Researcher: The target is a bacterial PPC domain-containing protein: MFYANIKNNKYLIRLERGEEVNTAIKDFCSKNSIKNAVFSGIGSIENPTLAHYKVNNRKYSEKILMGIFELTNLTGNVGICENELLVHSHISISDDQMNSFGGHLVRSTVSATAEIFLTDLGTSFLKSYNKQIGLKLWDLRPEKN

The starting binder is an antibody Fv: VH: QVQLKESGPGLVAPSQSLSITCTVSGFSLFMYEFNWVRQPPGKGLEWLGMIMIFGTTLYNSALKSRLSISKDNSKSQVFLKMNSLHTDDTARYYCARGYSGYMDYWGQGTTLTVSS VL: DIQMTQSPASLSASVGETVTITCRASGNIRKQVAWYQQKQGKSPQLLVYYASRLADGVPSRFSGSGSGTQYSLKINSLQPEDFGSYYCQHNLIEPKTFGGGTKLEIK

The predicted pose of the binder on its target:
């Protein structure tokens, strides 16, 4: 991994071949004491595992897509859950026939490069399990003016 | 500290079933994948299978009909079940945490002996 | 399934020597190979991932290399604590097969 701090807790990150996208972001945030972040990026990935959450039965479907894909969009955030950083990312990808796929990113290996812009929010908000939805969500309160 | 600890029955008769529990601590089970690996006495490592973050399981094709892997995130436990045991199933059984697709932390292993 | 052929099966060397262990994959594994060390009576430990990246805390005398189907682990200036067994493993696709292992012994 290569990176530069450009200004106001903003980072350019370039992942190398063989790095796992979510793990690399988690390790970067841990090493730099970043507890809350948002990020986006583009690149090329191999054999991604995608997931889809079915709220009614609180279950995921998971699928490994074999091959090399254009990472046309990576978007996500980082929060603290149970004293550990939780990286939550979704992707859009395309194959060599320009068919598109997308979903919750479980894992994927960088096949050429991934270029990521990450903003450190400078906060330490928590994510916690929400019983109604069955997911680990931002633990936020309604705004009071 | 990241820790994994396997516990199992130790000695089992042929044709019976094996159940091994891997208990983890020092990290959140729901953020990682888990692998099961065995090592017969004096021999090399054999990958048995894995459970992905959301519960999808993948198995060694030679053993798939006898294996079942599951987990309970609330108990921080991963489970291995193997049916129809043979004396050739005598081995040390490890659970290992997945990191970037590689096994970065391993338990101490638990020995299974399959004997009459 | 991708098979990993590891060689040699055993190796004797003295402290201070340099040794090389090799793995050949039955198909292109795109550098998706790990090396593990297992000391006698202990659990395996990750040394190298993605063919050449050192795991945290691994001494720089260890190095991995290779591409395509051919991969190597090199240990420079062998130390007493380096004796044990070494395994390669691919992680391109399931099953994640191991090489047969190399037992490194003191000469």
């Amino acid at each position: 991994m290569f990176y530069a701090n450009i200004k106001n807790n903003k980072y350019l990150i370039r992942l190398e071949r063989g790095e796992e996208v979510n793990t690399a972001i988690k390790d970067f945030c841990s090493k730099n004491s970043i507890k809350n972040a948002v990020f986006s990026g583009i690149g090329s990935i191999e054999n991604p595992t995608l997931a889809h959450y079915k709220v009614n039965n609180r279950k995921y479907s998971e699928k490994i897509l074999m091959g090399i894909f254009e990472l046309t969009n990576l978007t996500g955030n980082v929060g603290i859950c149970e004293n550990e950083l939780l990286v939550h990312s979704h992707i859009s990808i395309s194959d060599d026939q320009m068919n598109s796929f997308g979903g919750h990113l479980v894992r994927s290996t960088v096949s050429a490069t991934a270029e990521i812009f990450l903003t450190d929010l400078g906060t330490s908000f928590l994510k916690s399990y929400n019983k109604q939805i069955g997911l680990k969500l931002w633990d936020l309160r309604p705004e009071k003016n | 500290q990241v820790q994994l600890k396997e516990s199992g029955p130790g000695l089992v008769a042929p044709s019976q079933s094996l159940s091994i529990t891997c208990t983890v601590s020092g990290f959140s089970l729901f953020m990682y994948e888990f692998n099961w690996v065995r090592q017969p006495p004096g021999k090399g490592l054999e990958w048995l299978g894995m459970i992905m973050i959301f519960g999808t399981t993948l198995y060694n094709s030679a053993l798939k009909s006898r294996l079942s892997i599951s987990k309970d995130n609330s108990k921080s436990q991963v489970f291995l079940k193997m049916n129809s045991l043979h004396t050739d199933d005598t081995a040390r059984y490890y659970c290992a945490r997945g990191y970037s697709g590689y096994m970065d932390y391993w338990g101490q292993g638990t020995t299974l002996t399959v004997s009459s | 399934d991708i098979q990993m052929t590891q060689s040699p099966a055993s190796l004797s060397a003295s402290v201070g020597e340099t040794v090389t262990i090799t793995c050949r994959a039955s198909g292109n594994i795109r550098k998706q190979v790990a090396w593990y060390q297992q000391k006698q009576g202990k659990s395996p430990q990750l040394l190298v991932y993605y063919a050449s990246r050192l795991a945290d805390g691994v001494p720089s005398r260890f190095s991995g290399s290779g591409s395509g189907t051919q991969y190597s682990l090199k240990i420079n200036s062998l130390q007493p604590e380096d004796f044990g067994s070494y395994y390669c493993q691919h992680n391109l696709i399931e099953p994640k097969t191991f090489g047969g292992g190399t037992k490194l012994e003191i000469k």

What does the site look like?

Modeller: It spans strands bearing E46, T49, Y60, E62, I64, E84 and R107, a loop around R17, and a helix with T23, K26 and D27. Target residues have no prefix, while H: and L: mark the antibody's heavy and light chains, each numbered sequentially. Every structure and outcome here is computed, not measured. The starting design has no reliable pose, and each round is compared with the reference, the best design so far.

Researcher: What does H:M52F do in CDR-H2?

Modeller: It ranks higher and becomes the reference. The phenylalanine lies against T49, E62 and I64, where a flat, rigid ring plausibly covers the strand surface well. Without a reliable starting pose, I cannot say what the methionine touches.

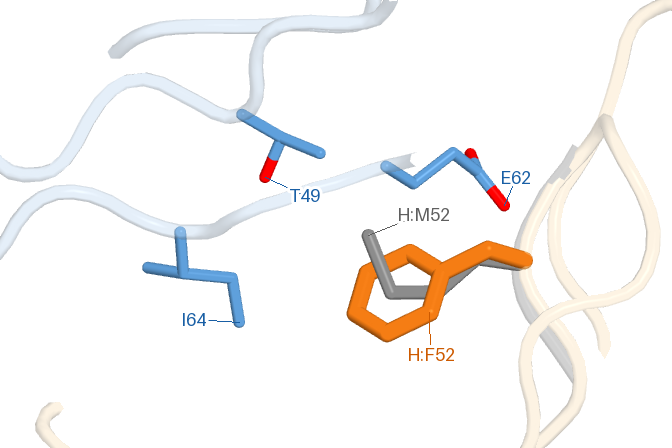
H:M52F near T49, E62 and I64, with the old side chain gray, the new one orange and target residues blue. Dashes in these pictures mark polar contacts in a single prediction; the description keeps to bonds found in a majority of the models.

Researcher: And H:I53Q next door?

Modeller: Computed binding goes up, so this is carried forward too. Both isoleucine and glutamine only graze E62 and V106, so local contacts do not explain the gain. Elsewhere, H:S28 picks up a hydrogen bond to E82.

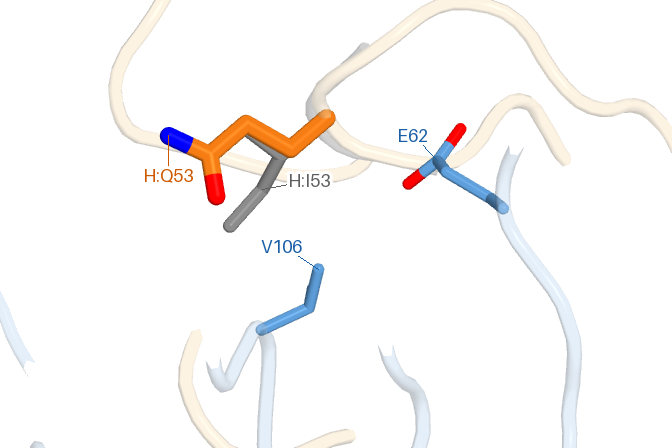
H:I53Q with the target's E62 and V106.

Researcher: How does H:S100L fare in CDR-H3?

Modeller: It ranks far lower. The serine sits against E20 and T23, whereas with leucine the complex has no dependable pose. I infer that this polar spot has too little room for a bulky, greasy side chain.

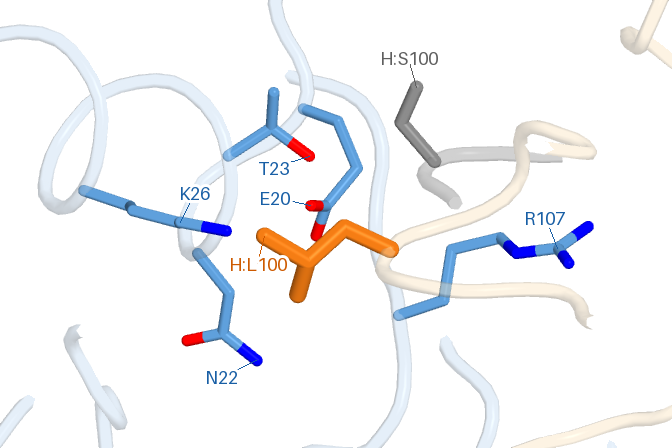
H:S100L with E20, N22, T23, K26 and R107.

Researcher: What about H:F30K in CDR-H1?

Modeller: The predicted effect is strongly negative. The phenylalanine rests against K136, while the lysine only brushes Y129 and K136. H:S28 also loses its bond to E82, and H:M31 its contact with C81. A ring can lie along the hydrocarbon stem of K136, but another positive charge is probably unwelcome there.

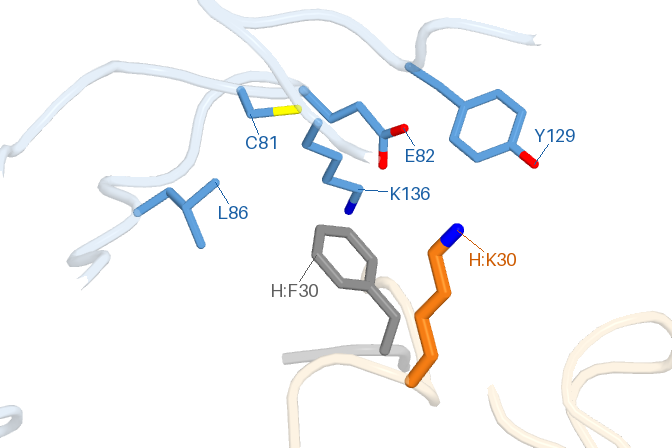
H:F30K with C81, E82, L86, Y129 and K136.

Researcher: Suppose the round is H:F30S+H:Y32M.

Modeller: Computed binding goes down sharply, and no reliable pose remains. The pair removes the ring against K136 and a tyrosine that packs against E84 and hydrogen-bonds to K26 and E84. Methionine cannot replace that hydroxyl, but with both changed together I cannot apportion the loss.

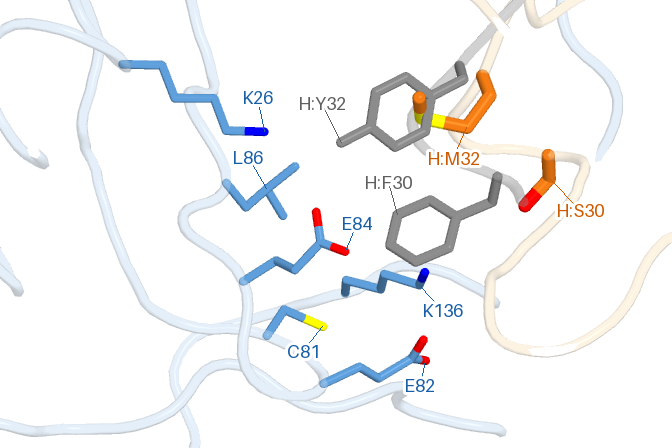
H:F30S+H:Y32M with K26, C81, E82, E84, L86 and K136.

Researcher: And H:F30L on its own?

Modeller: It ranks lower, though less drastically than the lysine. Leucine keeps the contact with K136, and hydrogen bonds appear from H:S28 to K136 and from H:S100 to T23, but the H:G55 backbone loses its bond to E62. The position seems to want a hydrophobic side chain, preferably a broad ring, so H:F30 stays.

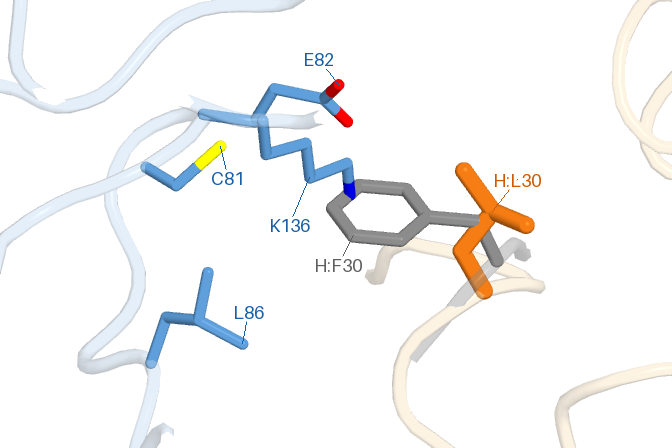
H:F30L with C81, E82, L86 and K136.

Researcher: In CDR-L3, what comes of L:N91R?

Modeller: It is predicted to improve binding and joins the reference. The asparagine has no lasting contact with the target, whereas arginine reaches T109 and hydrogen-bonds to it. In the heavy chain, H:Y99 now packs against D27 and H:S100 bonds to T23. These gains apparently outweigh placing a positive charge near R107.

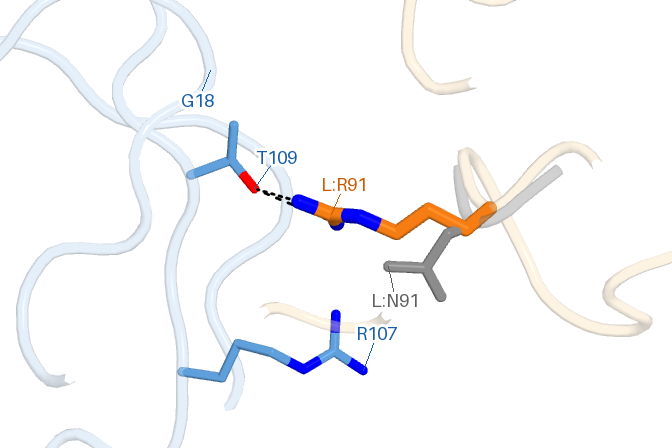
L:N91R with G18, R107 and T109.

Researcher: What happens with H:F54G in CDR-H2?

Modeller: The design ranks much lower. The phenylalanine covers A51, Y60, E62, H104 and V106, and glycine keeps only the backbone hydrogen bond to E62. H:S100 gains contact with E20, while H:Y99 loses its packing against D27. The ring probably anchors the loop on this largely nonpolar patch, something the backbone bond cannot do alone.

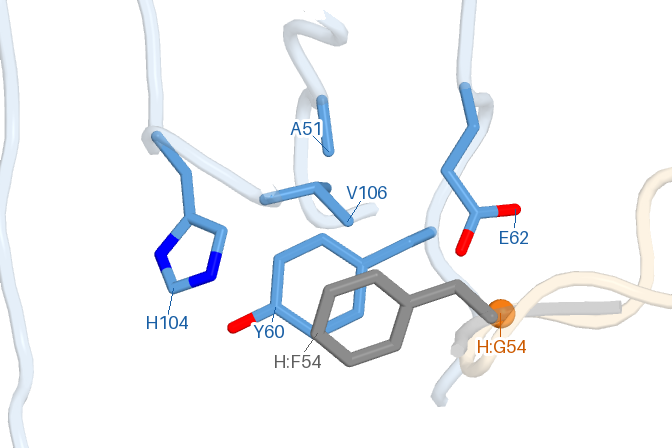
H:F54G with A51, Y60, E62, H104 and V106.

Researcher: How about H:F27N in CDR-H1?

Modeller: The predicted effect is negative. Either residue makes only glancing contact with E84, so direct contacts say little, although H:Y99 again loses its packing against D27. A phenylalanine here often supports the fold of CDR-H1, which a small polar residue may do less well.

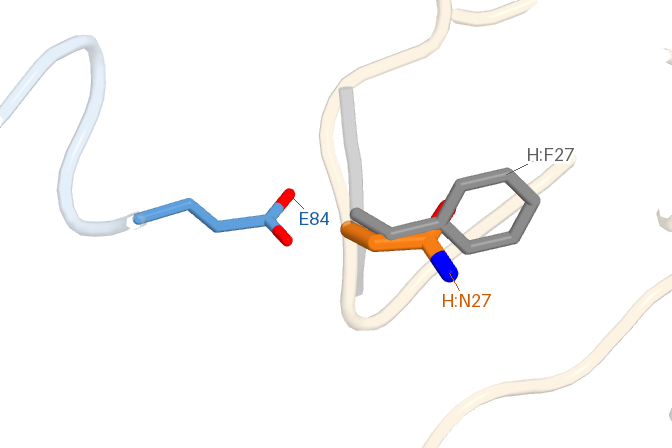
H:F27N with the target's E84.

Researcher: What does H:Y99I do in CDR-H3?

Modeller: It is predicted to impair binding severely. Tyrosine lies against T23 and D27 on the helix and hydrogen-bonds to D27, while isoleucine keeps only T23. The bonds from H:S28 to E82 and H:S100 to T23 vanish, as does the packing of H:Y32 against E84. H:S100 gains contact with E20, and L:K31 ends up near the like-charged R17. Tyrosine's reach and hydroxyl both seem useful here.

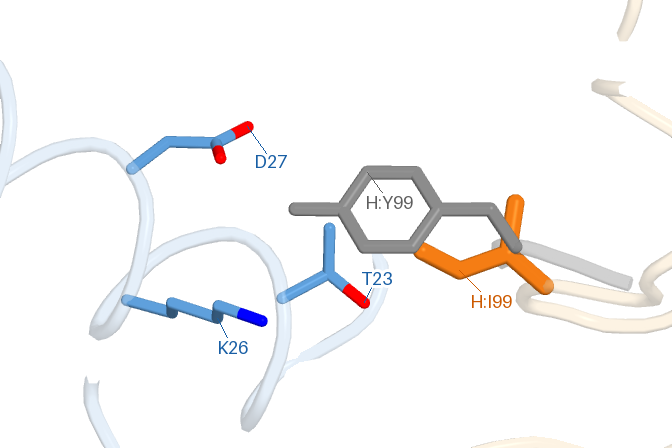
H:Y99I with T23, K26 and D27.

Researcher: And H:S28K in CDR-H1?

Modeller: Computed binding goes down. The serine hydrogen-bonds to E82 and, through its backbone, to E84. Lysine trades those bonds for packing and a salt bridge with E82. An exposed ion pair on a flexible side chain may be worth less than the short bonds it replaces.

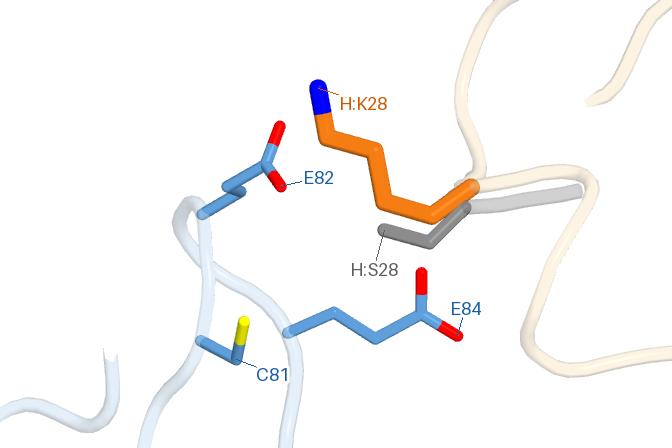
H:S28K with C81, E82 and E84.

Researcher: In CDR-L2, how does L:R53D compare?

Modeller: It ranks far below the reference. The arginine hydrogen-bonds to the backbone of R17, while aspartate holds no persistent contact, and L:R30 now presses against the like-charged R17. Aspartate is shorter, cannot donate that bond, and is probably repelled by E16 and E19 in the same loop.

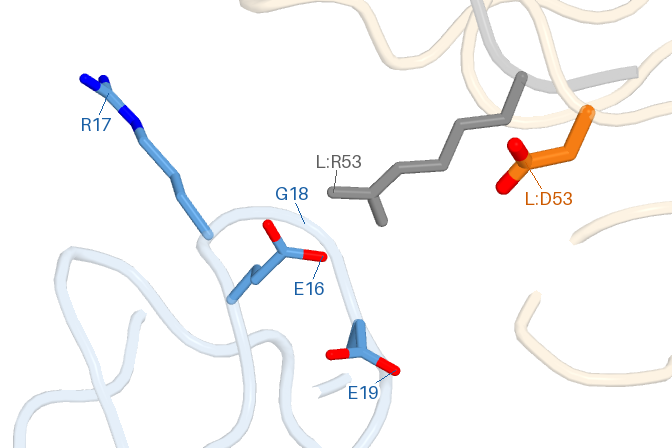
L:R53D with E16, R17, G18 and E19.

Researcher: What about L:Q32F in CDR-L1?

Modeller: Computed binding is essentially unchanged, and the reference keeps glutamine. A hydrogen bond to E46 gives way to ring packing against E46 and T109. The two kinds of contact appear to be worth about the same.

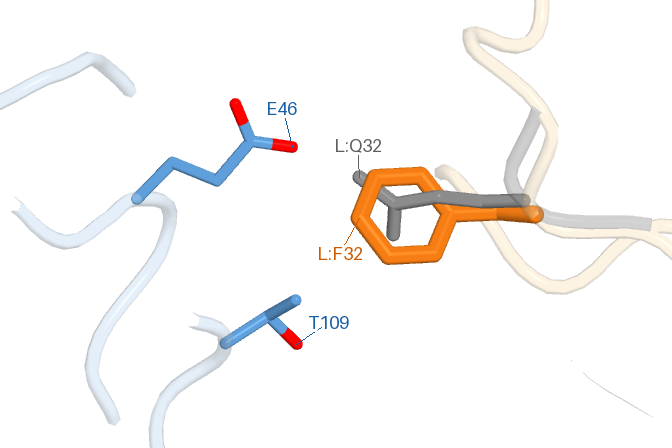
L:Q32F with E46 and T109.

Researcher: What does H:S100G+L:I93E give, across CDR-H3 and CDR-L3?

Modeller: The pair ranks higher and is carried forward. Glycine gives up the serine's bond to T23 and only skims E20, T23 and R107. Glutamate loses the isoleucine's packing against M66 and finds no stable partner.

Other contacts rearrange: H:F30 moves from K136 to Y60, H:M31 moves from E84 to K136, H:T56 gains I64, and H:S28 lets go of E82. The benefit may come from this reseating. Glycine fits the idea that space at H:100 is tight, but neither substitution can be credited alone.

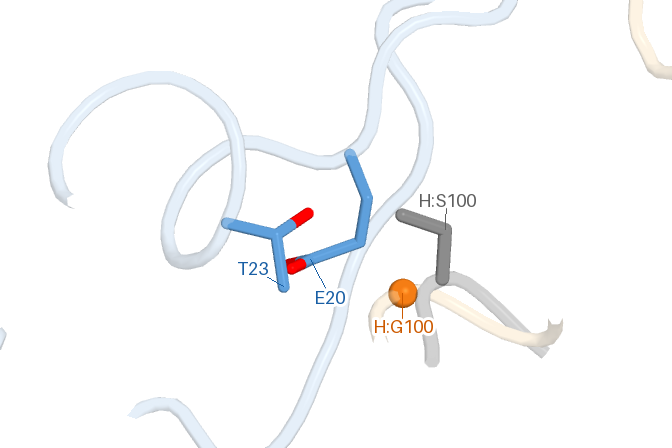
H:S100G with E20 and T23.

Researcher: And H:G101I in CDR-H3?

Modeller: The predicted effect is neutral, so glycine stays. Where glycine hardly meets R107, isoleucine packs against R107 and T109. However, L:R91 loses its hydrogen bonds to T109 and the G18 backbone, along with its closeness to R107. The two side chains seem to compete for the same space, with gains and losses cancelling.

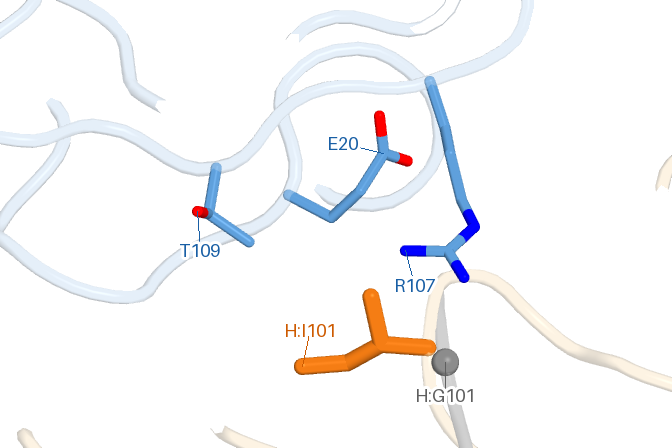
H:G101I with E20, R107 and T109.

Researcher: How does H:T56S fare in CDR-H2?

Modeller: It ranks about level with the reference, which keeps threonine. Both residues hydrogen-bond to E62 through backbone and side chain, and the packing merely shifts from I64 to E62. The shared hydroxyl seems to matter more than threonine's methyl group.

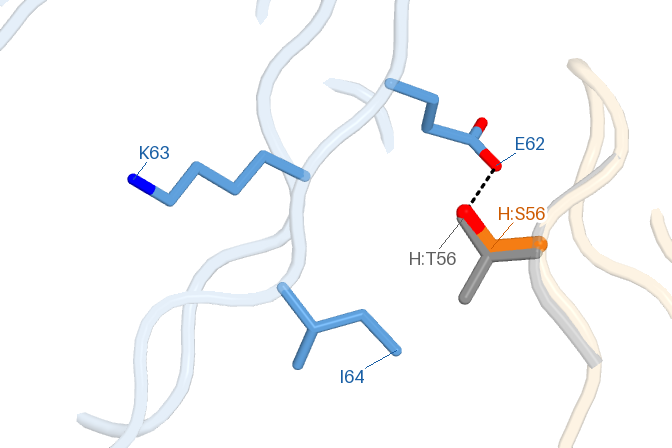
H:T56S with E62, K63 and I64.

Researcher: Which design is best overall?

Modeller: The one carrying H:M52F+H:I53Q+H:S100G+L:N91R+L:I93E. It ranks far higher than the start, and its predicted interface is confident, though whether it really binds is unknown.

Its sequence is: VH: QVQLKESGPGLVAPSQSLSITCTVSGFSLFMYEFNWVRQPPGKGLEWLGMIFQFGTTLYNSALKSRLSISKDNSKSQVFLKMNSLHTDDTARYYCARGYGGYMDYWGQGTTLTVSS VL: DIQMTQSPASLSASVGETVTITCRASGNIRKQVAWYQQKQGKSPQLLVYYASRLADGVPSRFSGSGSGTQYSLKINSLQPEDFGSYYCQHRLEEPKTFGGGTKLEIK

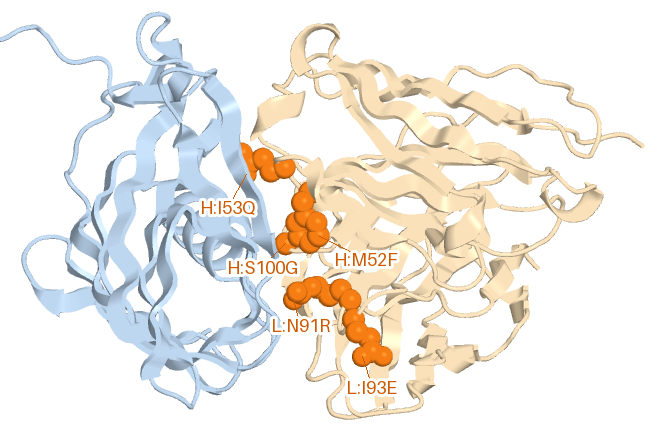
The whole final complex, with the target pale blue, the binder pale orange and side chains that differ from the start as orange spheres.

Researcher: So what does this target want from a binder?

Modeller: The predictions favor aromatic rings on the strand face: H:F52 against T49, E62, I64 and R107, H:F54 over A51, Y60, E62 and V106, and H:F30 against Y60. Beside them, E62 takes backbone hydrogen bonds from H:F54, H:G55 and H:T56, and threonine or serine serves equally at H:56. Tyrosines suit the charged spots, with H:Y99 on the helix bonding to D27 and H:Y32 bonding to E84, though the latter is never varied alone.

In the light chain, they favor long hydrogen-bond donors: L:R91 reaching G18 and T109, and L:R53, which forms a salt bridge with E19 in the final model. R107 pairs with H:E33 and L:E94, and L:Y49 and L:Y50 meet D27 and the R17 loop, but no round tests these binder residues.

The predictions argue against removing the rings at H:27, H:30, H:54 or H:99, against lysine at H:28 or H:30, and against an acid at L:53. They favor keeping H:100 small, and extra bulk at L:32 or H:101 brings no computed gain, since it only trades hydrogen bonds for packing.